# Changing a minibinder against an HNH endonuclease

The target is an HNH endonuclease from Enterobacterales.

Target sequence: MAKLTKEQRAELREKFGGRCAYCGCVLPEKGWHADHVEPVMRESEQDMAAAAKGLFKLKATGKVWHESRDCIENLNPACAPCNLFKTTYSLETFREQIAAQAERARAYSVNFRTAERFGLVEVKDAPVVFWFERYQEAQHG

Starting binder sequence: QKITITASKKDEGYEFTIIYDGKRAIIYYDLEKNTWHFLNADEEFVISLKFAEKVKKQLEKYIRKKGSPKKFVVYDR

Folding the sequences together gives this model.
Amino acid sequence: MAKLTKEQRAELREKFGGRCAYCGCVLPEKGWHADHVEPVMRESEQDMAAAAKGLFKLKATGKVWHESRDCIENLNPACAPCNLFKTTYSLETFREQIAAQAERARAYSVNFRTAERFGLVEVKDAPVVFWFERYQEAQHG
Amino acid sequence: QKITITASKKDEGYEFTIIYDGKRAIIYYDLEKNTWHFLNADEEFVISLKFAEKVKKQLEKYIRKKGSPKKFVVYDR
């Protein structure tokens, strides 16, 4: 599925109350994305003309991996930060990566550790729950 | 200049999400076929060929050491 119609895109944006399926932020009118919940992979190959100039560049071949996932049922509305961070993760891998972020910040940033020691930042011990999961429970509850 | 790499072990290979200057590409290594694949590349993802060779060596090292899923950085220095 190459492109959503204007009507389809409007319906997708409202799928979970006009909010990002993952973090729950209110979606802007522009700049949000139709995210494949389970990833679809578009194949690329090296651009050999660019390589002749000493550059590594990629171009699409037109082939698609997991093409059957390229359907409306596999789309969630996502804000740009969530779409970028989720990339091609499966949903559960995405959850795992989010859950690991506080420890990664602590491990790699003196500034983060300092802020935490002085009480300017507090890391909560809570499971990652996506907005769409809470939205769906409320609708079925 | 730097590239951020997120590595994931999949059933039949390794998947690397490569981010440079906000541009994204995916490199997949198939362990059974010993083949490299490029996926979901942004149109503007471009680096020097020398830097790409350095990155490839780091990915090969990661695979030989059977690395765990993690995020790491390669510098063009």

Every structure here, and every verdict on binding, is computed rather than measured.

## L39->I and A41->L

Is predicted binding diminished by the binder changes L39->I and A41->L?

Result: Yes, greatly diminished.

In the parent sequence, meaning the best design so far, L39 on the binder's fourth strand rests against target M41, E43 and W65, while loop residue A41 meets target L58. The variant has no reliable modelled pose. Branching near the backbone at 39 or added bulk at 41 could be responsible.

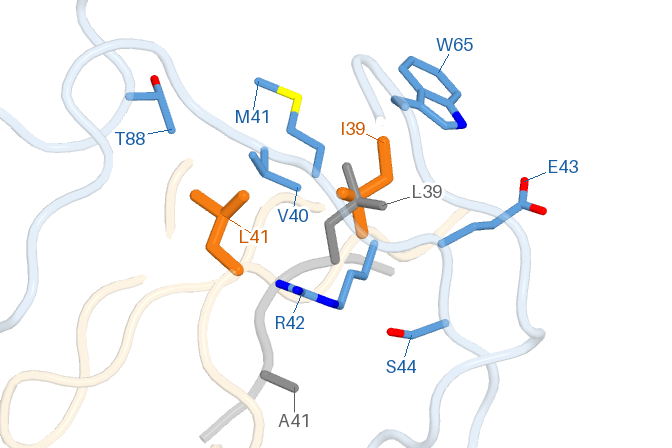
L39->I and A41->L near target M41, E43 and W65, with old side chains gray, new ones orange and target residues blue. Only one of the repeated predictions is pictured each time, with dashes for its possible hydrogen bonds; some don't hold up in repeat predictions, and the text doesn't count them.

## A25->V and F38->L

Are A25->V and F38->L likely to strengthen binding?

Result: No, they are probably neutral.

On the third strand, V25 reaches target L58, which alanine only grazes. L38 keeps phenylalanine's backbone hydrogen bond to target S44 and its contacts with F56 and L58, adding E45. An aromatic ring seems dispensable here, at least alongside V25. The parent sequence stays.

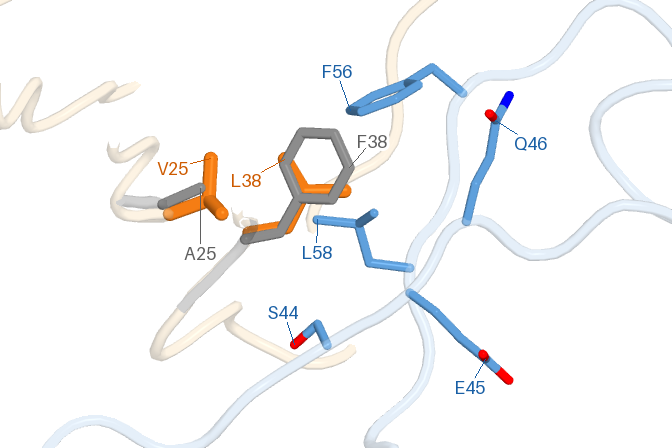
F38->L and A25->V with target S44, E45, F56 and L58.

## S8->T and L39->Q

Is the S8->T, L39->Q variant expected to bind less or more avidly than the parent sequence?

Result: Far less avidly.

Again the binder cannot be placed with confidence. S8, on the first strand, only skims target Y89, so suspicion falls on putting a polar amide against target M41 and W65, although neither change is tested alone.

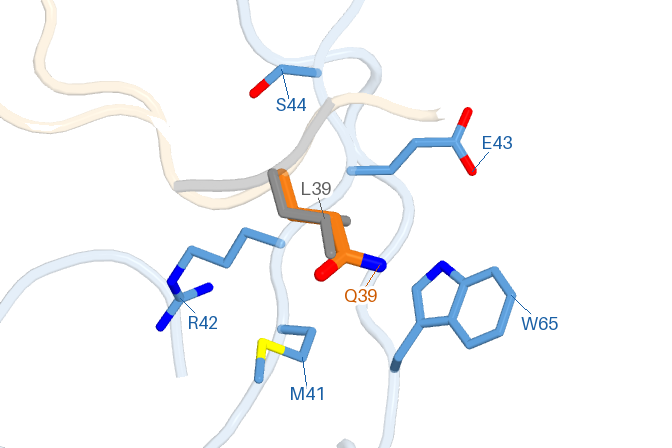
L39->Q near target M41, E43 and W65.

## K10->E and T17->H

Do K10->E and T17->H give better predicted affinity than the parent sequence has?

Result: Yes, better affinity.

K10, on the first strand, has no lasting partner, whereas E10 hydrogen-bonds to target S90 and T93, whose hydroxyls suit a carboxylate. On the second strand, T17 lies against target T87, while the histidine ring meets Y89 instead.

Binder A41 also gains a backbone hydrogen bond to target S44 and binder L49 reaches target A51, though binder E15 loses its bond to target T88. The two changes share the credit, and this design becomes the parent sequence.

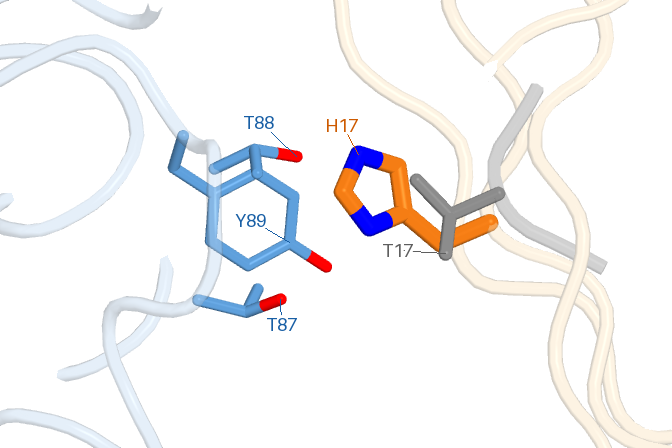
T17->H beside target T87, T88 and Y89.

## E10->L and E15->S

Can E10->L and E15->S be regarded as beneficial for predicted engagement of the target?

Result: No, they are detrimental.

L10 touches target M41 but cannot make the hydrogen bonds to S90 and T93. S15 gives up glutamate's faint contacts with target M41 and T88. Binder H17 now meets target T88, but the bond from binder A41 to target S44 disappears. Lost polar contacts plausibly explain the decline, and both changes are dropped.

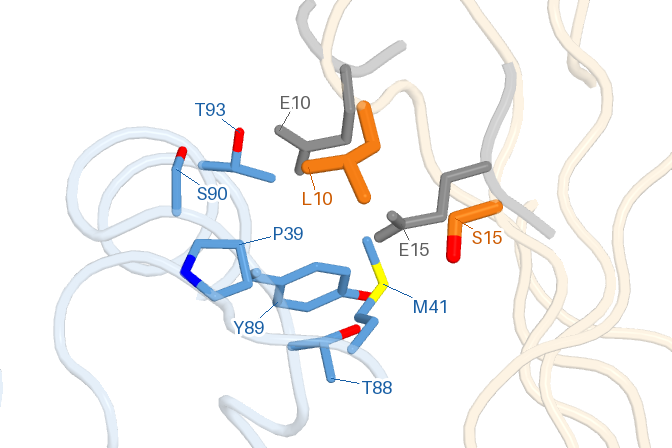
E10->L and E15->S with target M41, T88, S90 and T93.

## V46->I and A52->G

Is modelled binding diminished in the V46->I, A52->G variant?

Result: No, it is about the same.

Isoleucine at loop position 46 lies against target L55 and K57, just as valine does. Glycine in the binder's helix loses alanine's contact with target F56, apparently at little cost. Neither change is kept.

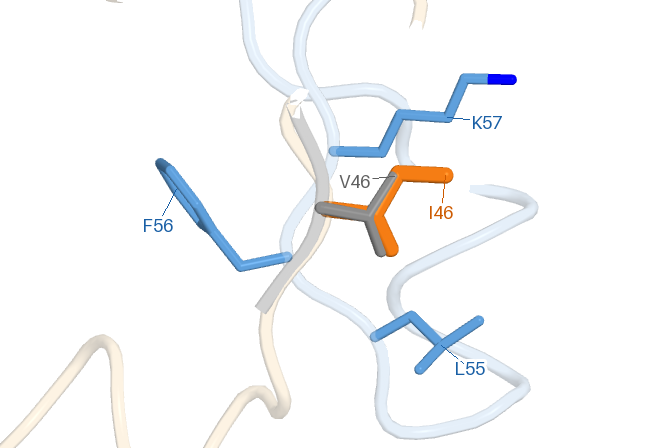
V46->I beside target L55, F56 and K57.

## T6->E and L39->M

Are T6->E and L39->M likely to strengthen binding?

Result: No, the pair is probably neutral.

On the first strand, E6 turns threonine's glancing contact with target Y89 into a hydrogen bond, and binder K71 settles against target R104. M39 loses target E43 but still covers M41 and W65, so a flexible hydrophobic chain seems a fair substitute for leucine. The parent sequence is unchanged.

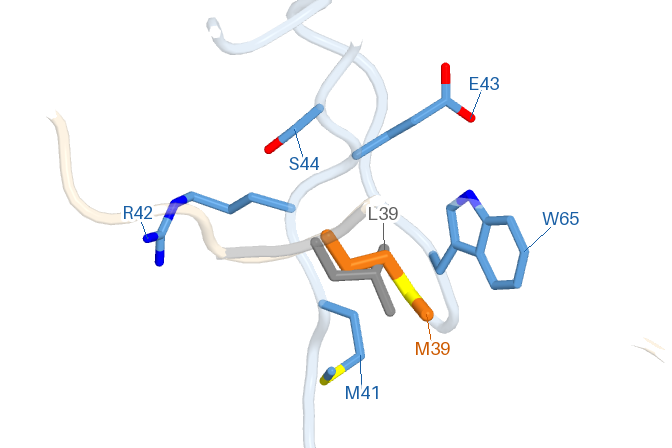
L39->M with target M41, E43 and W65.

## E10->Q and V46->F

Would the E10->Q, V46->F variant be predicted to bind less or more avidly than the parent sequence?

Result: Less avidly.

Uncharged Q10 keeps the hydrogen bond to target T93 but loses S90. The bulky F46 keeps target K57 but loses L55. Binder A41 also lets go of target S44, and binder F45 of target F56. Two parts of the interface loosen together, so either change could be the cause.

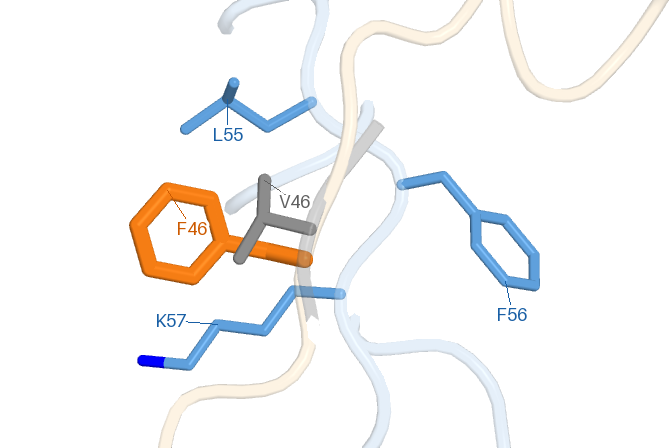
V46->F near target L55, F56 and K57.

## E43->N and A52->S

Do E43->N and A52->S improve computed affinity over the parent sequence?

Result: No, affinity is much poorer.

No dependable pose emerges. Binder loop residue E43 only brushes target K57, and A52 has already been exchanged for glycine without evident harm. A hydroxyl beside target F56 or a disturbed binder loop might matter, but the contacts do not explain so large a fall.

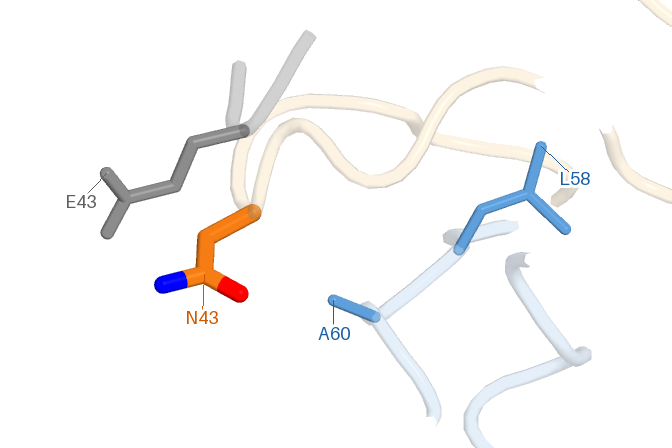
E43->N near target L58 and A60, with the variant laid onto the earlier design's pose.

## L39->W and L49->S

Can L39->W and L49->S be considered beneficial for modelled engagement?

Result: No, they are strongly detrimental.

W39 keeps leucine's partners and adds target R42, but binder Y28 and H37 both lose target W65, as though the large indole crowds them out. Binder E10 also loses its bond to target S90. In the helix, S49 trades leucine's packing against target A51, L55 and F56 for hydrogen bonds to the backbone of G54 and L55. This design cannot separate the two effects, and it is set aside.

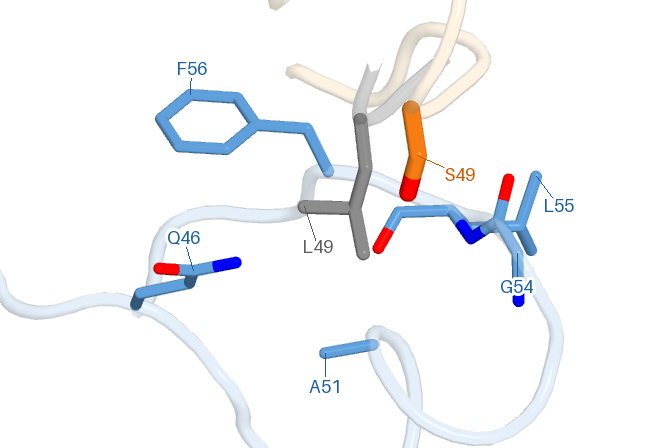
L49->S with target A51, G54, L55 and F56.

## E10->R and I47->V

Is predicted binding diminished by E10->R and I47->V?

Result: Yes, diminished.

R10 still hydrogen-bonds to target S90 and T93, and loop residue V47 retains isoleucine's backbone bond and packing with target F56. Yet binder A41 loses target S44, and binder F45 loses F56. The A41 bond vanishes with leucine, glutamine and arginine at 10, which suggests that glutamate helps seat the binder, though each comes with a second change.

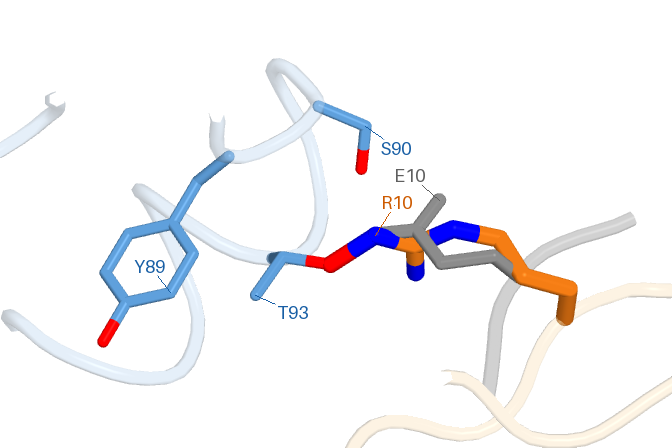
E10->R beside target Y89, S90 and T93.

## K9->E and V46->S

Are K9->E and V46->S likely to strengthen binding?

Result: No, they probably make little difference.

First-strand position 9 only grazes target T93 with either charge. S46 keeps target K57 and loses L55, while binder R24 gains contact with target T87. Valine's contact with L55 thus appears expendable, and the parent sequence stands.

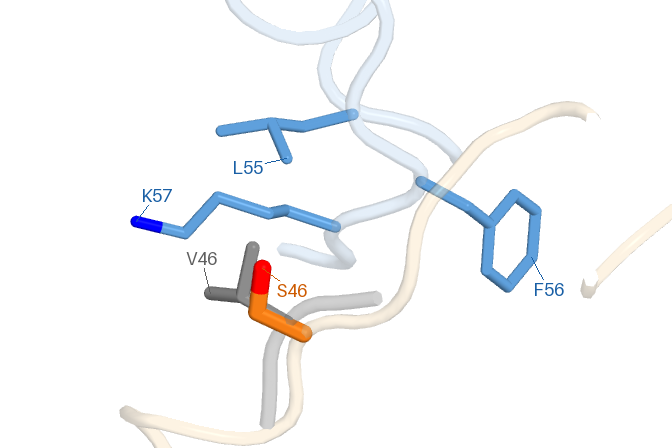
V46->S near target L55, F56 and K57.

## S8->A and L49->S

Is the S8->A, L49->S variant expected to bind less or more avidly than the parent sequence?

Result: More avidly.

A8 remains at the fringe, skimming target Y89 and T93 as serine does, and now Q97. S49 again exchanges hydrophobic packing for hydrogen bonds to the backbone of target G54 and L55, a natural role for a small hydroxyl. Binder E10 adds a bond to the backbone of target S90, and binder E15 and H17 both bond to target T88.

Neither change is isolated, but their success points to tryptophan as the likely problem in the L39->W, L49->S design. Both enter the parent sequence.

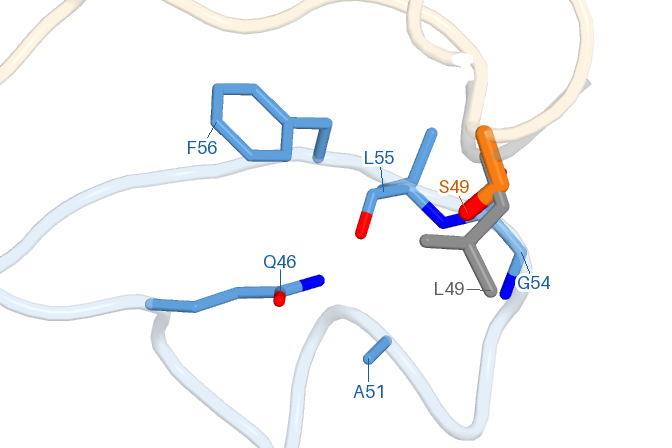
L49->S against target A51, G54, L55 and F56.

## S49->V and K71->E

Do S49->V and K71->E give better predicted affinity than the parent sequence has?

Result: No, about equal affinity.

V49 keeps the backbone-to-backbone bond with target G54 and replaces serine's extra hydrogen bonds with packing on L55 and F56. On the fifth strand, E71 firms up lysine's faint contacts, resting against target R104 and bonding through its backbone to Y108. Binder T6 and E10 also engage target Y89. Gains and losses may cancel, and neither change is adopted.

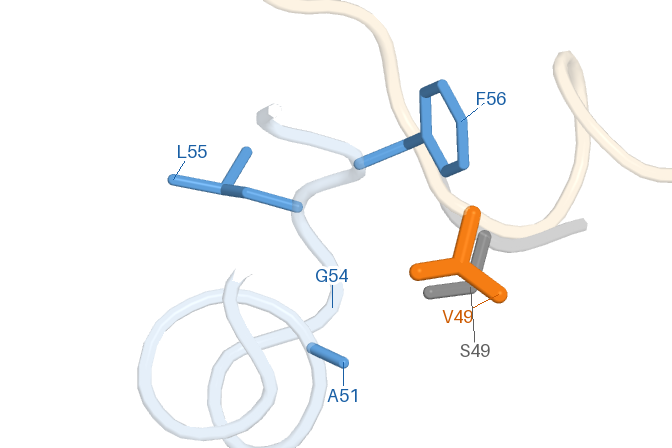
S49->V with target G54, L55 and F56.

## F38->Y and N40->I

Can F38->Y and N40->I be regarded as beneficial for computed engagement?

Result: No, they are detrimental.

Y38 keeps phenylalanine's contacts but brings a hydroxyl toward hydrophobic target F56 and L58. Loop residue I40 retains the backbone-to-backbone bond with target R42 and packs against M41 and R42, but lacks asparagine's side-chain bond to the R42 backbone. Either mismatch could explain the decline.

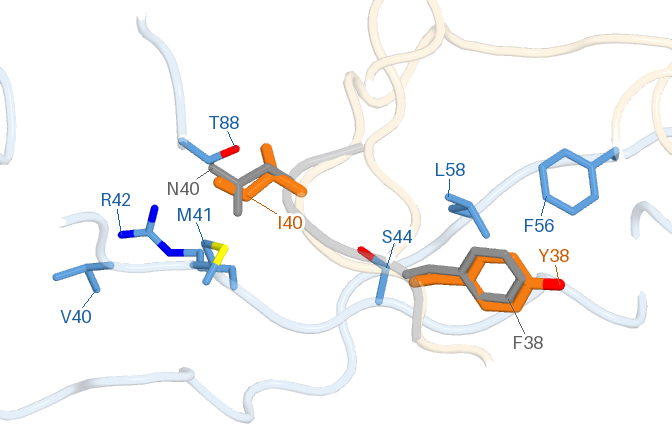
F38->Y and N40->I with target M41, R42, F56 and L58.

## L39->M and N40->E

Is modelled binding diminished in the L39->M, N40->E variant?

Result: No, it is essentially undiminished.

M39 keeps target M41 and W65, adding E43 and a backbone bond to S44. E40 preserves asparagine's bonds to target R42, forms a salt bridge with it, and touches M41 and T88. Binder R24, however, loses its bond to target T87. The richer contacts bring no net predicted gain, so the parent sequence stays.

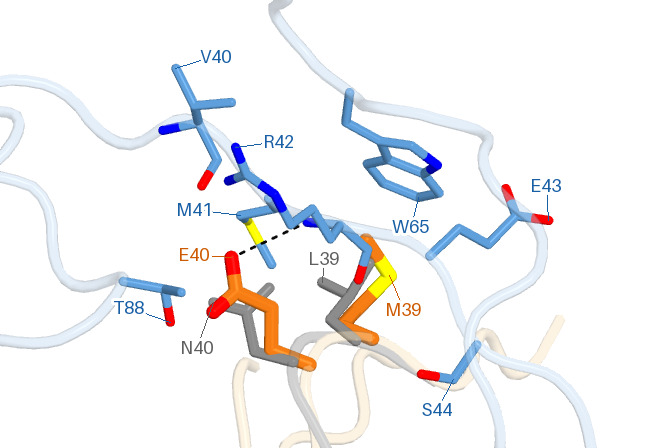
N40->E and L39->M with target M41, R42, S44, W65 and T88.

## What this target wants

The best design carries S8->A, K10->E, T17->H and L49->S. It is predicted to bind far better than the start, with a confidently modelled interface.

Final binder sequence: QKITITAAKEDEGYEFHIIYDGKRAIIYYDLEKNTWHFLNADEEFVISSKFAEKVKKQLEKYIRKKGSPKKFVVYDR

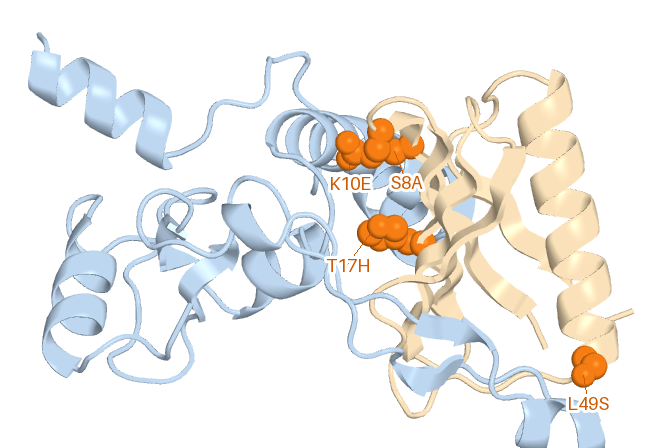
The final complex, with the target pale blue, the binder pale orange and side chains that differ from the start as orange spheres.

The predictions favor preserving the backbone bonds from binder 38, 40, 47 and 49 to target S44, R42, F56 and G54, respectively. Around them, they favor phenylalanine or leucine at 38, leucine or methionine at 39, and asparagine or glutamate at 40, with binder Y28 and H37 left against target W65. Serine suits 49, although valine alongside E71 does about as well.

Target T87 through T93 appears to want polar partners, supplied by binder E10, E15, H17 and R24. Binder position 46 accepts valine, isoleucine or serine.

With the caution that changes come in pairs, the predictions argue against replacing E10, against isoleucine, glutamine or tryptophan at 39, and against the combinations F38->Y with N40->I and E43->N with A52->S.